# Editing an antibody Fv against UPF0342 protein SAMN02745249_01401

The target is UPF0342 protein SAMN02745249_01401 from Carnobacteriaceae: MANIYDTANQLEGELREAEQYKALAKAYEEIRADEAASEVLTEFQALQQTLYEKQQAGEEISEEEALQAQNVSGKMTENELTMELMEKERALNQVLNDINGIIMKPVQDIYQG

The starting Fv, numbered sequentially along each chain: VH: QVQLQESGPGLVKPSETLSLTCTVSGFSSSNYDDHWVRQAPGKGLEWLGVINDDGKTYYNTPFTSRLTISVDTSKNQFSLKLSSVTAADTAVYYCARMDDKSNTHWGQGTLVTVSS VL: EIVLTQSPDFQSVTPKEKVTITCRASQSILIGLHWYQQKPDQSPKLLIKHASFRASGIPSRFSGSGSGTDFTLTINSLEAEDAATYYCQQIFGKPYTFGQGTKLEIK

Folding the sequences together gives this model.
């Protein structure tokens, strides 16, 4: 009988060896070594969290926050290192989404017959 | 009242260069980006590229070798040149300006047909 | 490049009903998303900027929401004039890609 938790742990190990995982880890380390890129990423992450919290609380976004988001978007997409990070995140997220689709298929089969 | 108007030939032969000009009036802000967008008949919107008010450009990946966007601030105009056109380039071409509050102002659009 | 996927591609709806159109981004774009309405033979018209801000002159039955990767355009109490194709566009990073469009017909 297969133990699904052992299989999940094997998947974790294979993910750590995936090209997409290694590329993201490398991109992140390059950011941490660059003061300007680190500041941009920190600003982006802080704003992303703020916007998420306001959405969960049902609060409206202010015009000032919309302008801040536009400014942060510019910084993220004009910095070479943060652009590479976002590209590597998107690639890994695609892998994760594909895996999740496979995992969810049995559940979907129950409800969609 | 911001107005954008596309002008240029409506018929272009294959392998030639498609050339359009957008004239902008009623705009006074100093911060903006000028865009070209196209829409093939029955299809969705396709972003082509942008030129900032400082003259820097960015072209969508499929067009990087064929597309040139330029600006003439003295005439309040910006232009599109798309070289080596084929029938696949037949579309309605829109110019647009995004202002410093992220409002997008659109031209009326002009149909360009690529045909022998 | 950032891919925007709209759902549904097409919807036929009875007047006075509520319509929800979604746009999903392939990566976080914060709130850098615009919604446009395009009627046949017309230019796109800006409806919503920055995910949730109605553009000037847009009726209050149009609203937008979302941040990150999942965005929604809502049209409350549809009117016949709302028959159009709706597009999302991300303005987070170049190239400023559009979704594939959602065509809305009113019964």
């Amino acid at each position: 009988m297969a133990n699904i938790y052992d299989t999940a742990n094997q998947l974790e190990g294979e993910l750590r060896e995936a090209e997409q995982y290694k590329a993201l880890a490398k991109a992140y380390e390059e950011i941490r070594a660059d003061e300007a890129a680190s500041e941009v990423l920190t600003e982006f992450q802080a704003l992303q969290q703020t916007l998420y919290e306001k959405q969960q609380a049902g609060e409206e976004i202010s015009e000032e926050e919309a302008l801040q988001a536009q400014n942060v978007s510019g910084k993220m997409t004009e910095n070479e290192l943060t652009m590479e990070l976002m590209e590597k995140e998107r690639a890994l997220n695609q892998v994760l989404n594909d895996i999740n689709g496979i995992i969810m298929k049995p559940v979907q089969d129950i409800y969609q017959g | 009242q911001v107005q954008l108007q596309e002008s240029g030939p409506g018929l272009v032969k294959p392998s030639e260069t498609l050339s359009l000009t957008c004239t902008v009036s009623g705009f006074s802000s100093s911060n903006y980006d000028d865009h070209w967008v196209r829409q093939a008949p029955g299809k969705g919107l396709e972003w082509l590229g942008v030129i900032n008010d400082d003259g820097k450009t960015y072209y969508n990946t499929p067009f990087t070798s064929r597309l040139t966007i330029s600006v003439d601030t003295s005439k309040n105009q910006f232009s599109l040149k798309l070289s080596s056109v084929t029938a696949a380039d037949t579309a309605v071409y829109y110019c647009a300006r995004m202002d410093d509050k992220s409002n997008t102002h659109w031209g009326q659009g002009t149909l360009v047909t690529v045909s022998s | 490049e950032i891919v925007l996927t709209q759902s549904p591609d097409f919807q036929s709806v009875t007047p006075k009903e509520k319509v929800t159109i979604t746009c999903r981004a392939s990566q976080s774009i914060l709130i850098g998303l615009h919604w446009y309405q395009q009627k046949p033979d017309q230019s796109p018209k800006l409806l919503i900027k920055h995910a949730s801000f109605r553009a000037s002159g847009i009726p209050s039955r149009f609203s937008g929401s979302g941040s990150g990767t999942d965005f929604t355009l809502t049209i409350n109490s549809l009117e016949a004039e709302d028959a159009a194709t709706y597009y999302c566009q991300q303005i987070f990073g170049k190239p400023y890609t559009f979704g594939q469009g959602t065509k809305l017909e009113i019964k």

All structures and binding effects here are model predictions and should not be taken for experimental findings.

## CDR-L2 and CDR-L3

The first mutant combines L:His50Val, L:Phe53Arg and L:Phe92Val (L: and H: mark the binder's light and heavy chains; target residues have no prefix). The predicted binding verdict: far worse than the starting design, which is our reference until something beats it.

L:Val50 keeps the histidine's contact with Ala66. L:Phe53 lies across Ile61, Ser62, Glu63 and Ala66, and arginine trades that for a salt bridge to Glu63 and a hydrogen bond to the Ile61 backbone. L:Phe92 reaches Phe44, Ser73, Thr77 and Met86, whereas valine reaches only Ser73. Lost aromatic packing probably outweighs the new polar contacts, though no single edit can be blamed.

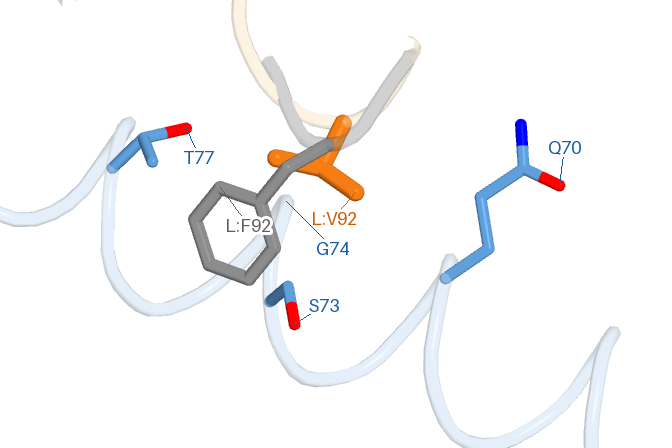
L:Phe92Val near Gln70, Ser73, Gly74 and Thr77, with the old binder laid onto the new pose, the old side chain gray, the new one orange and target residues blue. Only one of the repeated predictions is pictured each time, with dashes for its possible hydrogen bonds; a bond that most other predictions lack is treated as absent in the text.

Flagging H:Asn52Leu, H:Tyr58Phe and L:Gly93Met: predicted binding is probably indistinguishable from the reference. Both new heavy-chain side chains only graze Glu78. The methionine rests against Thr77, Met83 and Met86, where glycine hardly reaches Thr77, but L:Phe92 loses its own Thr77 contact and L:Ser28 its hydrogen bond to Gln48. Gains and losses may cancel, and the edits are not kept.

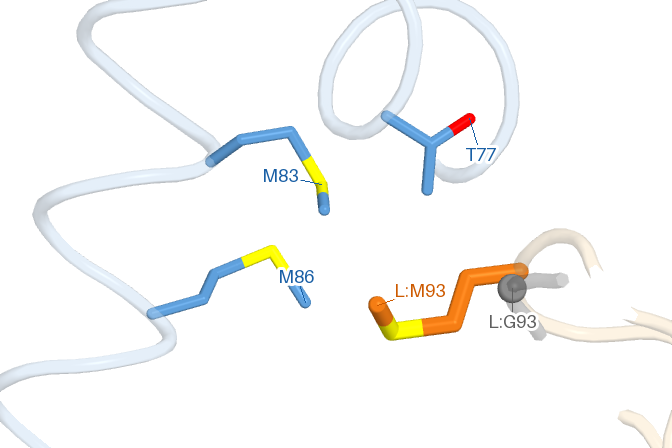
L:Gly93Met beside Thr77, Met83 and Met86.

Binding under H:Ser102Ile and L:Phe92Ser is predicted to be impaired. The isoleucine exchanges a faint touch on Gln70 for packing against Leu67. L:Ser92 hydrogen-bonds to Ser73 and, backbone to backbone, to Gly74, but gives up the ring's contacts. Hydrogen bonds must compete with water, so they may be poor compensation for uncovering Phe44 and Met86.

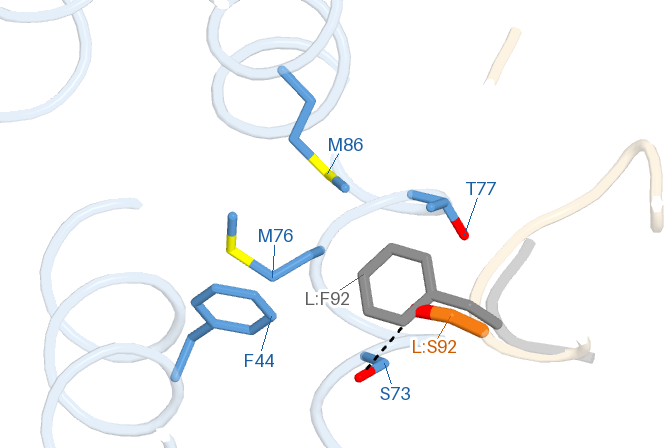
L:Phe92Ser among Phe44, Ser73, Met76, Thr77 and Met86.

The predicted verdict for L:Phe92Arg alone: binding is greatly worsened. The mutant cannot be placed reliably on the target, so there are no new contacts to interpret. The phenylalanine it replaces occupies a largely nonpolar patch, where burying a charge would plausibly be expensive. With no other edit present, the damage can be assigned to this substitution.

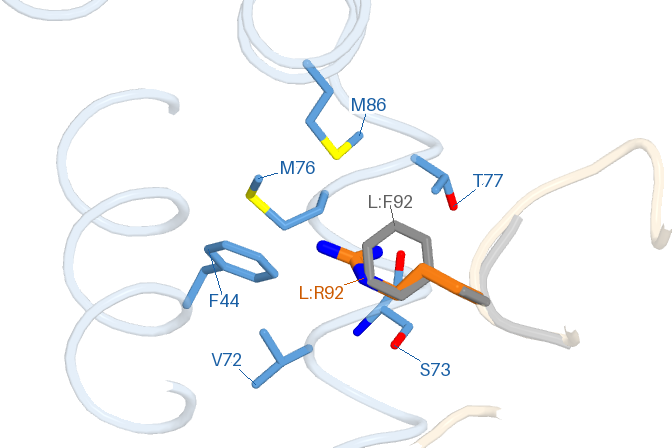
L:Phe92Arg laid onto the earlier design's pose, near Phe44, Val72, Ser73, Met76, Thr77 and Met86.

Flagging L:Gln27Tyr with L:Phe92Thr: the modelled complex is probably looser than the reference. The tyrosine settles against Met86, Glu87 and Arg90, an area the glutamine only brushes. Threonine, like valine before it, retains just Ser73. A short, branched side chain seems unable to span the distance to Phe44 and Met86, and the added packing nearby does not rescue the mutant.

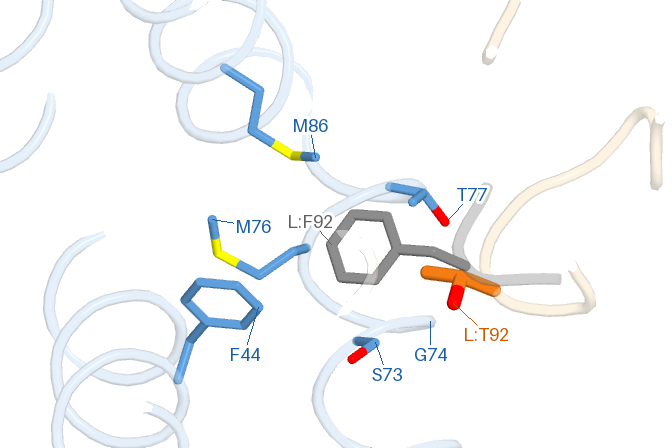
L:Phe92Thr with Phe44, Ser73, Gly74, Met76, Thr77 and Met86.

## Around Glu78 and Gln70

Binding to the target under H:Asn52Lys is predicted to improve, and this mutant becomes the reference. The asparagine in CDR-H2 has no lasting contact, while the longer, positive lysine forms a salt bridge with Glu78. H:Tyr58 also comes against Glu78 and L:Lys49 pairs with Glu63, although CDR-L1 loses contacts with Gln48 and Ala69. Leucine at H:52 only grazes Glu78 in the earlier mutant, so reach and complementary charge are the likely advantage.

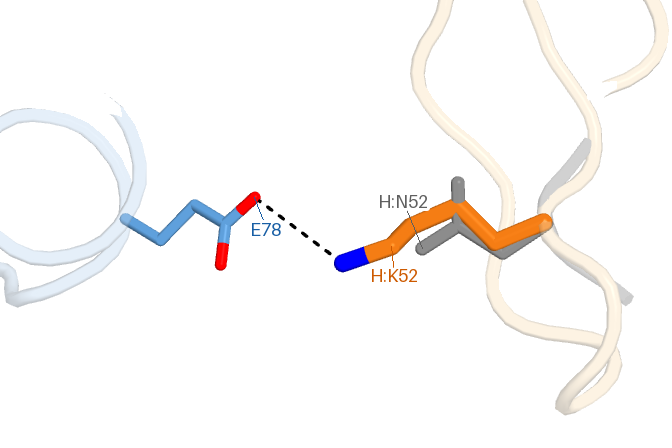
H:Asn52Lys and Glu78, with the old binder laid onto the new pose.

For H:Asp100Pro, L:Ile91Val and L:Phe92Ser, the computed verdict is much weaker binding. Proline skims Leu67 just as the aspartate does, and shortening L:Ile91 removes most of its contact with Gln70. L:Ser92 again offers a hydrogen bond to Ser73 in place of broad aromatic packing. Given the earlier mutants, the missing ring is the leading suspect, but the other edits may add to the loss.

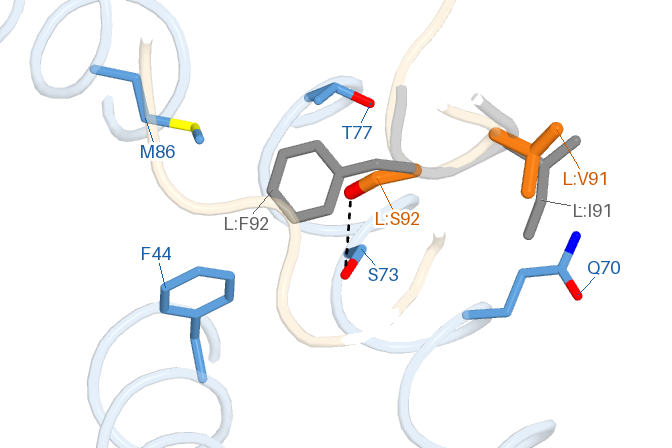
L:Phe92Ser and L:Ile91Val with Phe44, Gln70, Ser73, Thr77 and Met86.

Flagging H:Tyr58His, H:Ser102Lys and L:Ile91Phe: predicted binding is probably looser than the reference. The histidine does not hold the tyrosine's contact with Glu78. H:Lys102 lies along Leu67 and Gln70 but lacks the serine's hydrogen bond to Gln70, and L:Phe91, despite its size, touches Gln70 less than isoleucine does. A poorer fit around that glutamine is one possible cause.

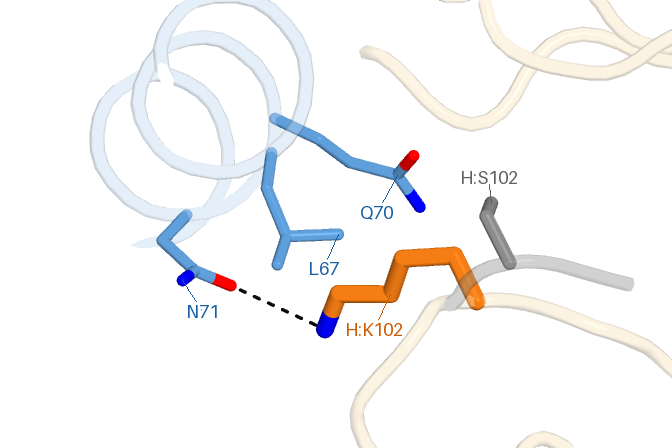
H:Ser102Lys next to Leu67, Gln70 and Asn71.

Under H:Tyr58His and H:Met98Glu, modelled binding is improved, and both edits join H:Lys52 in the reference. This time the histidine preserves packing against Glu78 and adds a hydrogen bond to it. H:Glu98 hydrogen-bonds to Gln70, which the methionine scarcely reaches. Both changes give a polar target residue a polar partner, which may explain the gain. Note that the same histidine appears in the previous, losing mutant, so an edit cannot be judged apart from its companions.

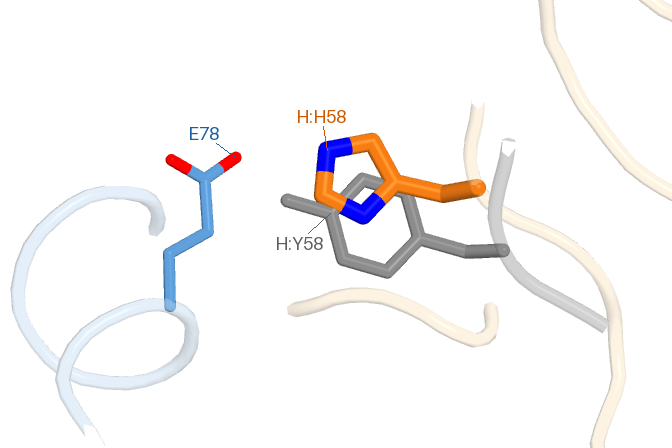
H:Tyr58His beside Glu78.

The predicted binding verdict for H:Asp33Tyr: steady, so the reference stands. Neither residue at this CDR-H1 position makes a persistent target contact. Yet H:Lys52 and H:His58 both let go of Glu78 in the mutant. The contacts do not explain why that costs nothing, and the result cautions against treating Glu78 as essential.

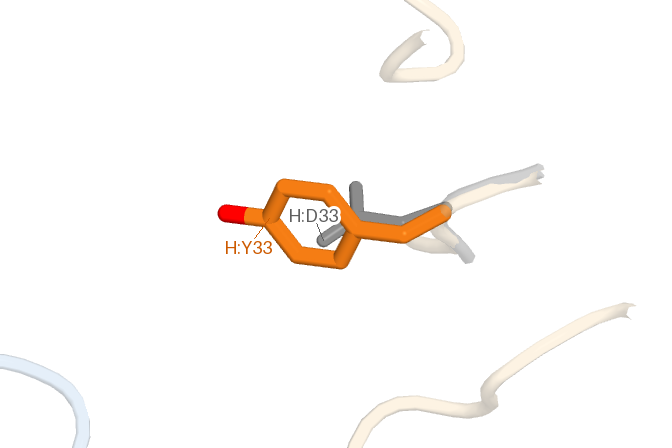
H:Asp33Tyr, with no target residue close enough to be drawn.

## The light-chain loops and CDR-H3

Flagging H:Lys101Asp, L:Gln27Asn and L:Phe53Ile: the computed complex is probably tighter than the reference, and all three edits are carried forward. H:Asp101 loses the lysine's glancing contacts with Glu63 and Leu67, and L:Ile53 keeps only Glu63 from the phenylalanine's wider footprint. L:Asn27, however, packs against Met86 and Arg90 and hydrogen-bonds to the Met86 backbone, where glutamine merely brushes Arg90.

The pose also shifts. The L:Glu1 backbone and L:Ser26 engage Arg90, L:Ser28 regains its hydrogen bond to Gln48, and H:Lys52 and H:His58 leave Glu78. Better seating of CDR-L1 may be the benefit, but any of the edits could contribute to the shift.

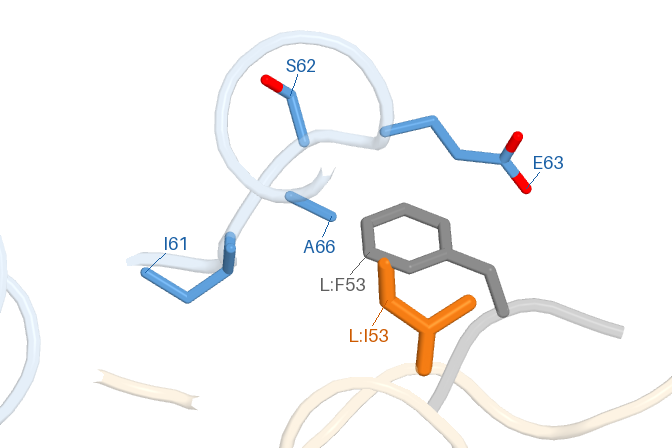
L:Phe53Ile alongside Ile61, Ser62, Glu63 and Ala66.

Binding under H:Ser102Tyr is predicted to be preserved, and the serine stays. Tyrosine replaces the hydrogen bond to Gln70 with packing against Leu67 and Gln70, while L:Ile91 picks up packing and a backbone hydrogen bond to that glutamine. This looks like an even trade at a position with room for a ring.

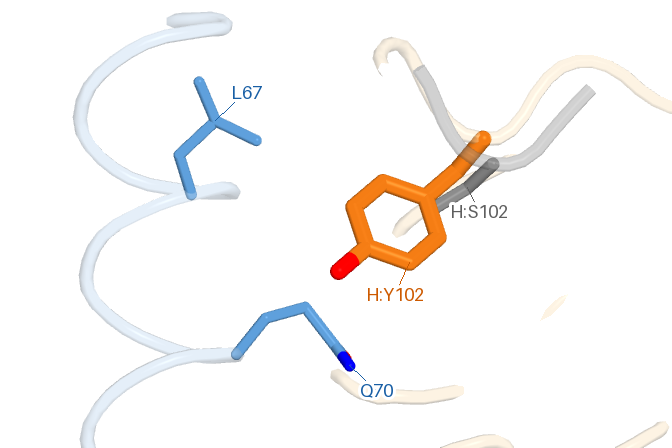
H:Ser102Tyr with Leu67 and Gln70.

For L:Asn27Ile with L:Leu30Ser, the predicted verdict is sharply worsened binding. L:Leu30 nestles among Phe44, Leu47, Gln48, Leu51, Ala69 and Val72, bridging two helical stretches, and serine replaces all of that with a hydrogen bond to Gln48. L:Ile27 keeps Arg90 but loses Met86, having no side-chain group that can bond to its backbone. The pose shifts and neighbouring contacts with Arg90 and Gln48 disappear. Emptying the leucine's hydrophobic site is probably a major cost, though this mutant does not isolate it.

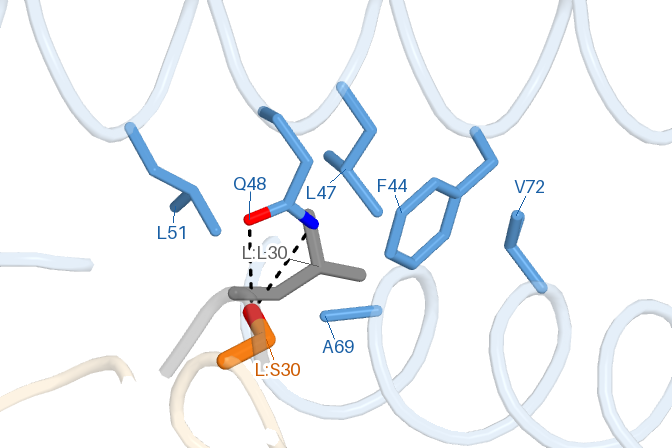
L:Leu30Ser among Phe44, Leu47, Gln48, Leu51, Ala69 and Val72.

Flagging H:Asp100Lys: expected binding is probably no different from the reference, and the edit is not kept. Aspartate only skims Leu67, and lysine finds no stable partner. Even a charge reversal seems to matter little at the fringe of the interface.

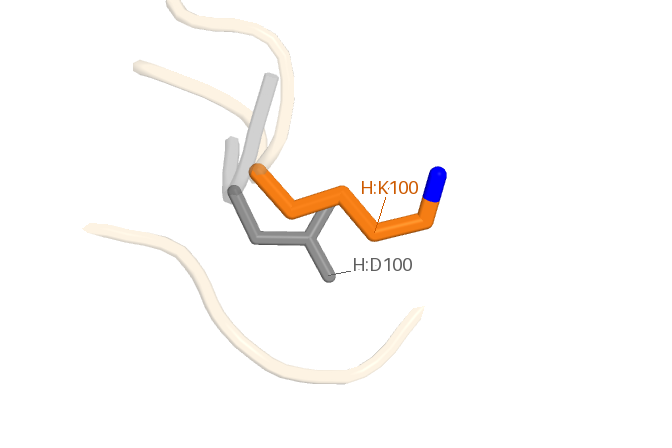
H:Asp100Lys, with no target residue near enough to show.

Binding to the target under L:Leu30Phe is predicted to be impaired. The ring contacts most of the leucine's partners but misses Val72. Nearby, L:Asn27 loses its bond to the Met86 backbone, L:Glu1 releases Arg90, and L:Ser26 swaps packing against Arg90 for a backbone hydrogen bond. Hydrophobicity alone seems insufficient here, as a larger, flat side chain may unsettle the rest of the loop.

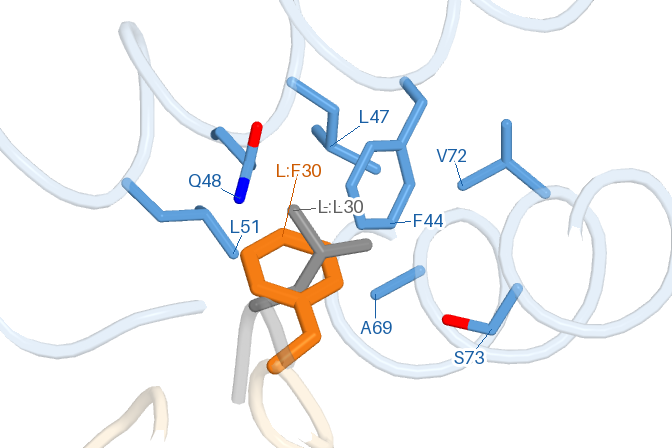
L:Leu30Phe with Phe44, Leu47, Gln48, Leu51, Ala69, Val72 and Ser73.

The modelled binding verdict for H:Asp101Lys and L:Gly93Lys: worsened. The restored H:Lys101 only grazes Glu63. L:Lys93 reaches Thr77 and Met83, well beyond glycine's faint contact, but finds no salt bridge. Meanwhile L:Phe92 loses Met76, L:Leu30 loses Leu47 and L:Glu1 loses Arg90. The added bulk may disturb the neighbouring phenylalanine, or the reversion may undo part of the earlier gain.

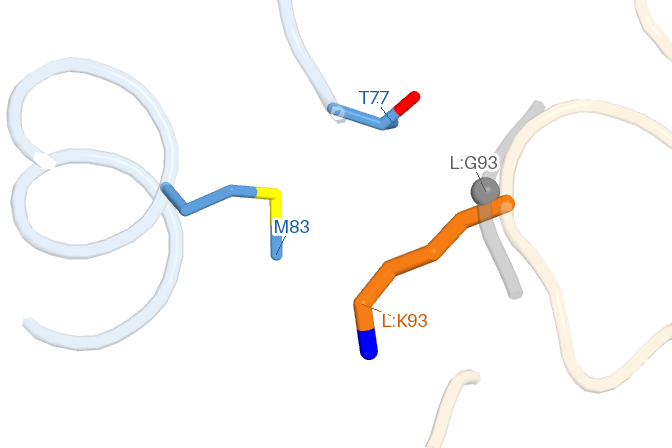
L:Gly93Lys beside Thr77 and Met83.

Flagging H:Glu98Gln with L:Asn27Gln: predicted binding is probably looser than the reference. In this pose, neither glutamate nor glutamine at H:98 holds a target contact. L:Gln27 still packs against Met86 and Arg90, but its hydrogen bond goes to Arg90 instead of the Met86 backbone. L:Phe92, L:Leu30 and L:Glu1 lose the same contacts as in the previous mutant. The shorter amide appears to fit better, although an effect of removing the heavy-chain charge cannot be excluded.

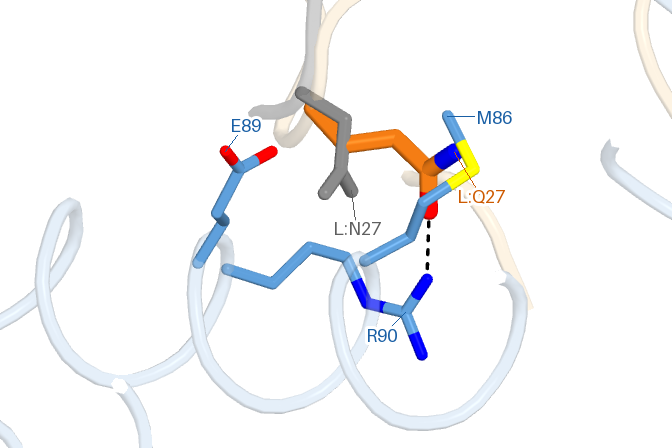
L:Asn27Gln near Met86, Glu89 and Arg90.

## The whole interface

The best design carries H:Asn52Lys, H:Tyr58His, H:Met98Glu, H:Lys101Asp, L:Gln27Asn and L:Phe53Ile. It is predicted to bind far better than the starting Fv, with a confidently modelled interface.

Its sequence: VH: QVQLQESGPGLVKPSETLSLTCTVSGFSSSNYDDHWVRQAPGKGLEWLGVIKDDGKTHYNTPFTSRLTISVDTSKNQFSLKLSSVTAADTAVYYCAREDDDSNTHWGQGTLVTVSS VL: EIVLTQSPDFQSVTPKEKVTITCRASNSILIGLHWYQQKPDQSPKLLIKHASIRASGIPSRFSGSGSGTDFTLTINSLEAEDAATYYCQQIFGKPYTFGQGTKLEIK

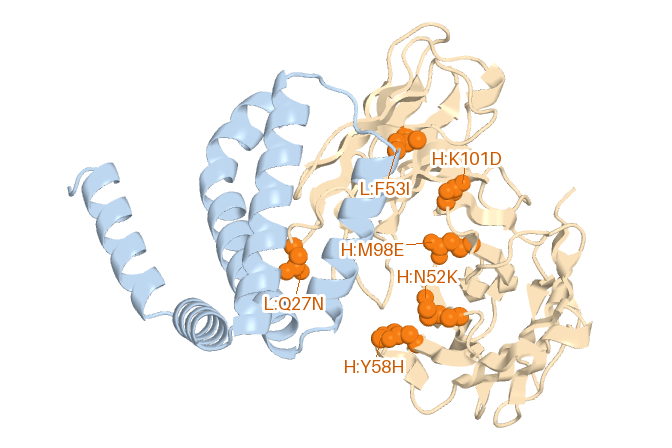
The final complex, with the target pale blue, the binder pale orange and side chains that differ from the start as orange spheres.

The predictions favor a binder that grips this helical target mainly through the light chain, with two hydrophobic anchors. One is phenylalanine at L:92, against Phe44, Ser73, Met76, Thr77 and Met86. The other is leucine at L:30, between the Phe44–Leu51 and Ala69–Val72 stretches, with L:Ile31 packing alongside. Around them, the favored side chains are short and polar: L:Asn27 for the Met86 backbone and L:Ser28 for Gln48. L:His50 and L:Ile53 extend the footprint over Glu63, Ala66 and Gln70.

The heavy chain appears more forgiving. H:102 meets Gln70 about equally well as serine or tyrosine, and H:100 accepts either charge. The edits that supply polar partners for Glu78 and Gln70 improve predicted binding when introduced, although their contacts do not survive in the final pose.

The predictions argue against small or charged residues at L:92, against serine or phenylalanine at L:30 and, less directly, against replacing L:Asn27 or placing lysine at L:93. They favor keeping both anchors seated, since no mutant that replaces either one makes up the loss with new contacts elsewhere.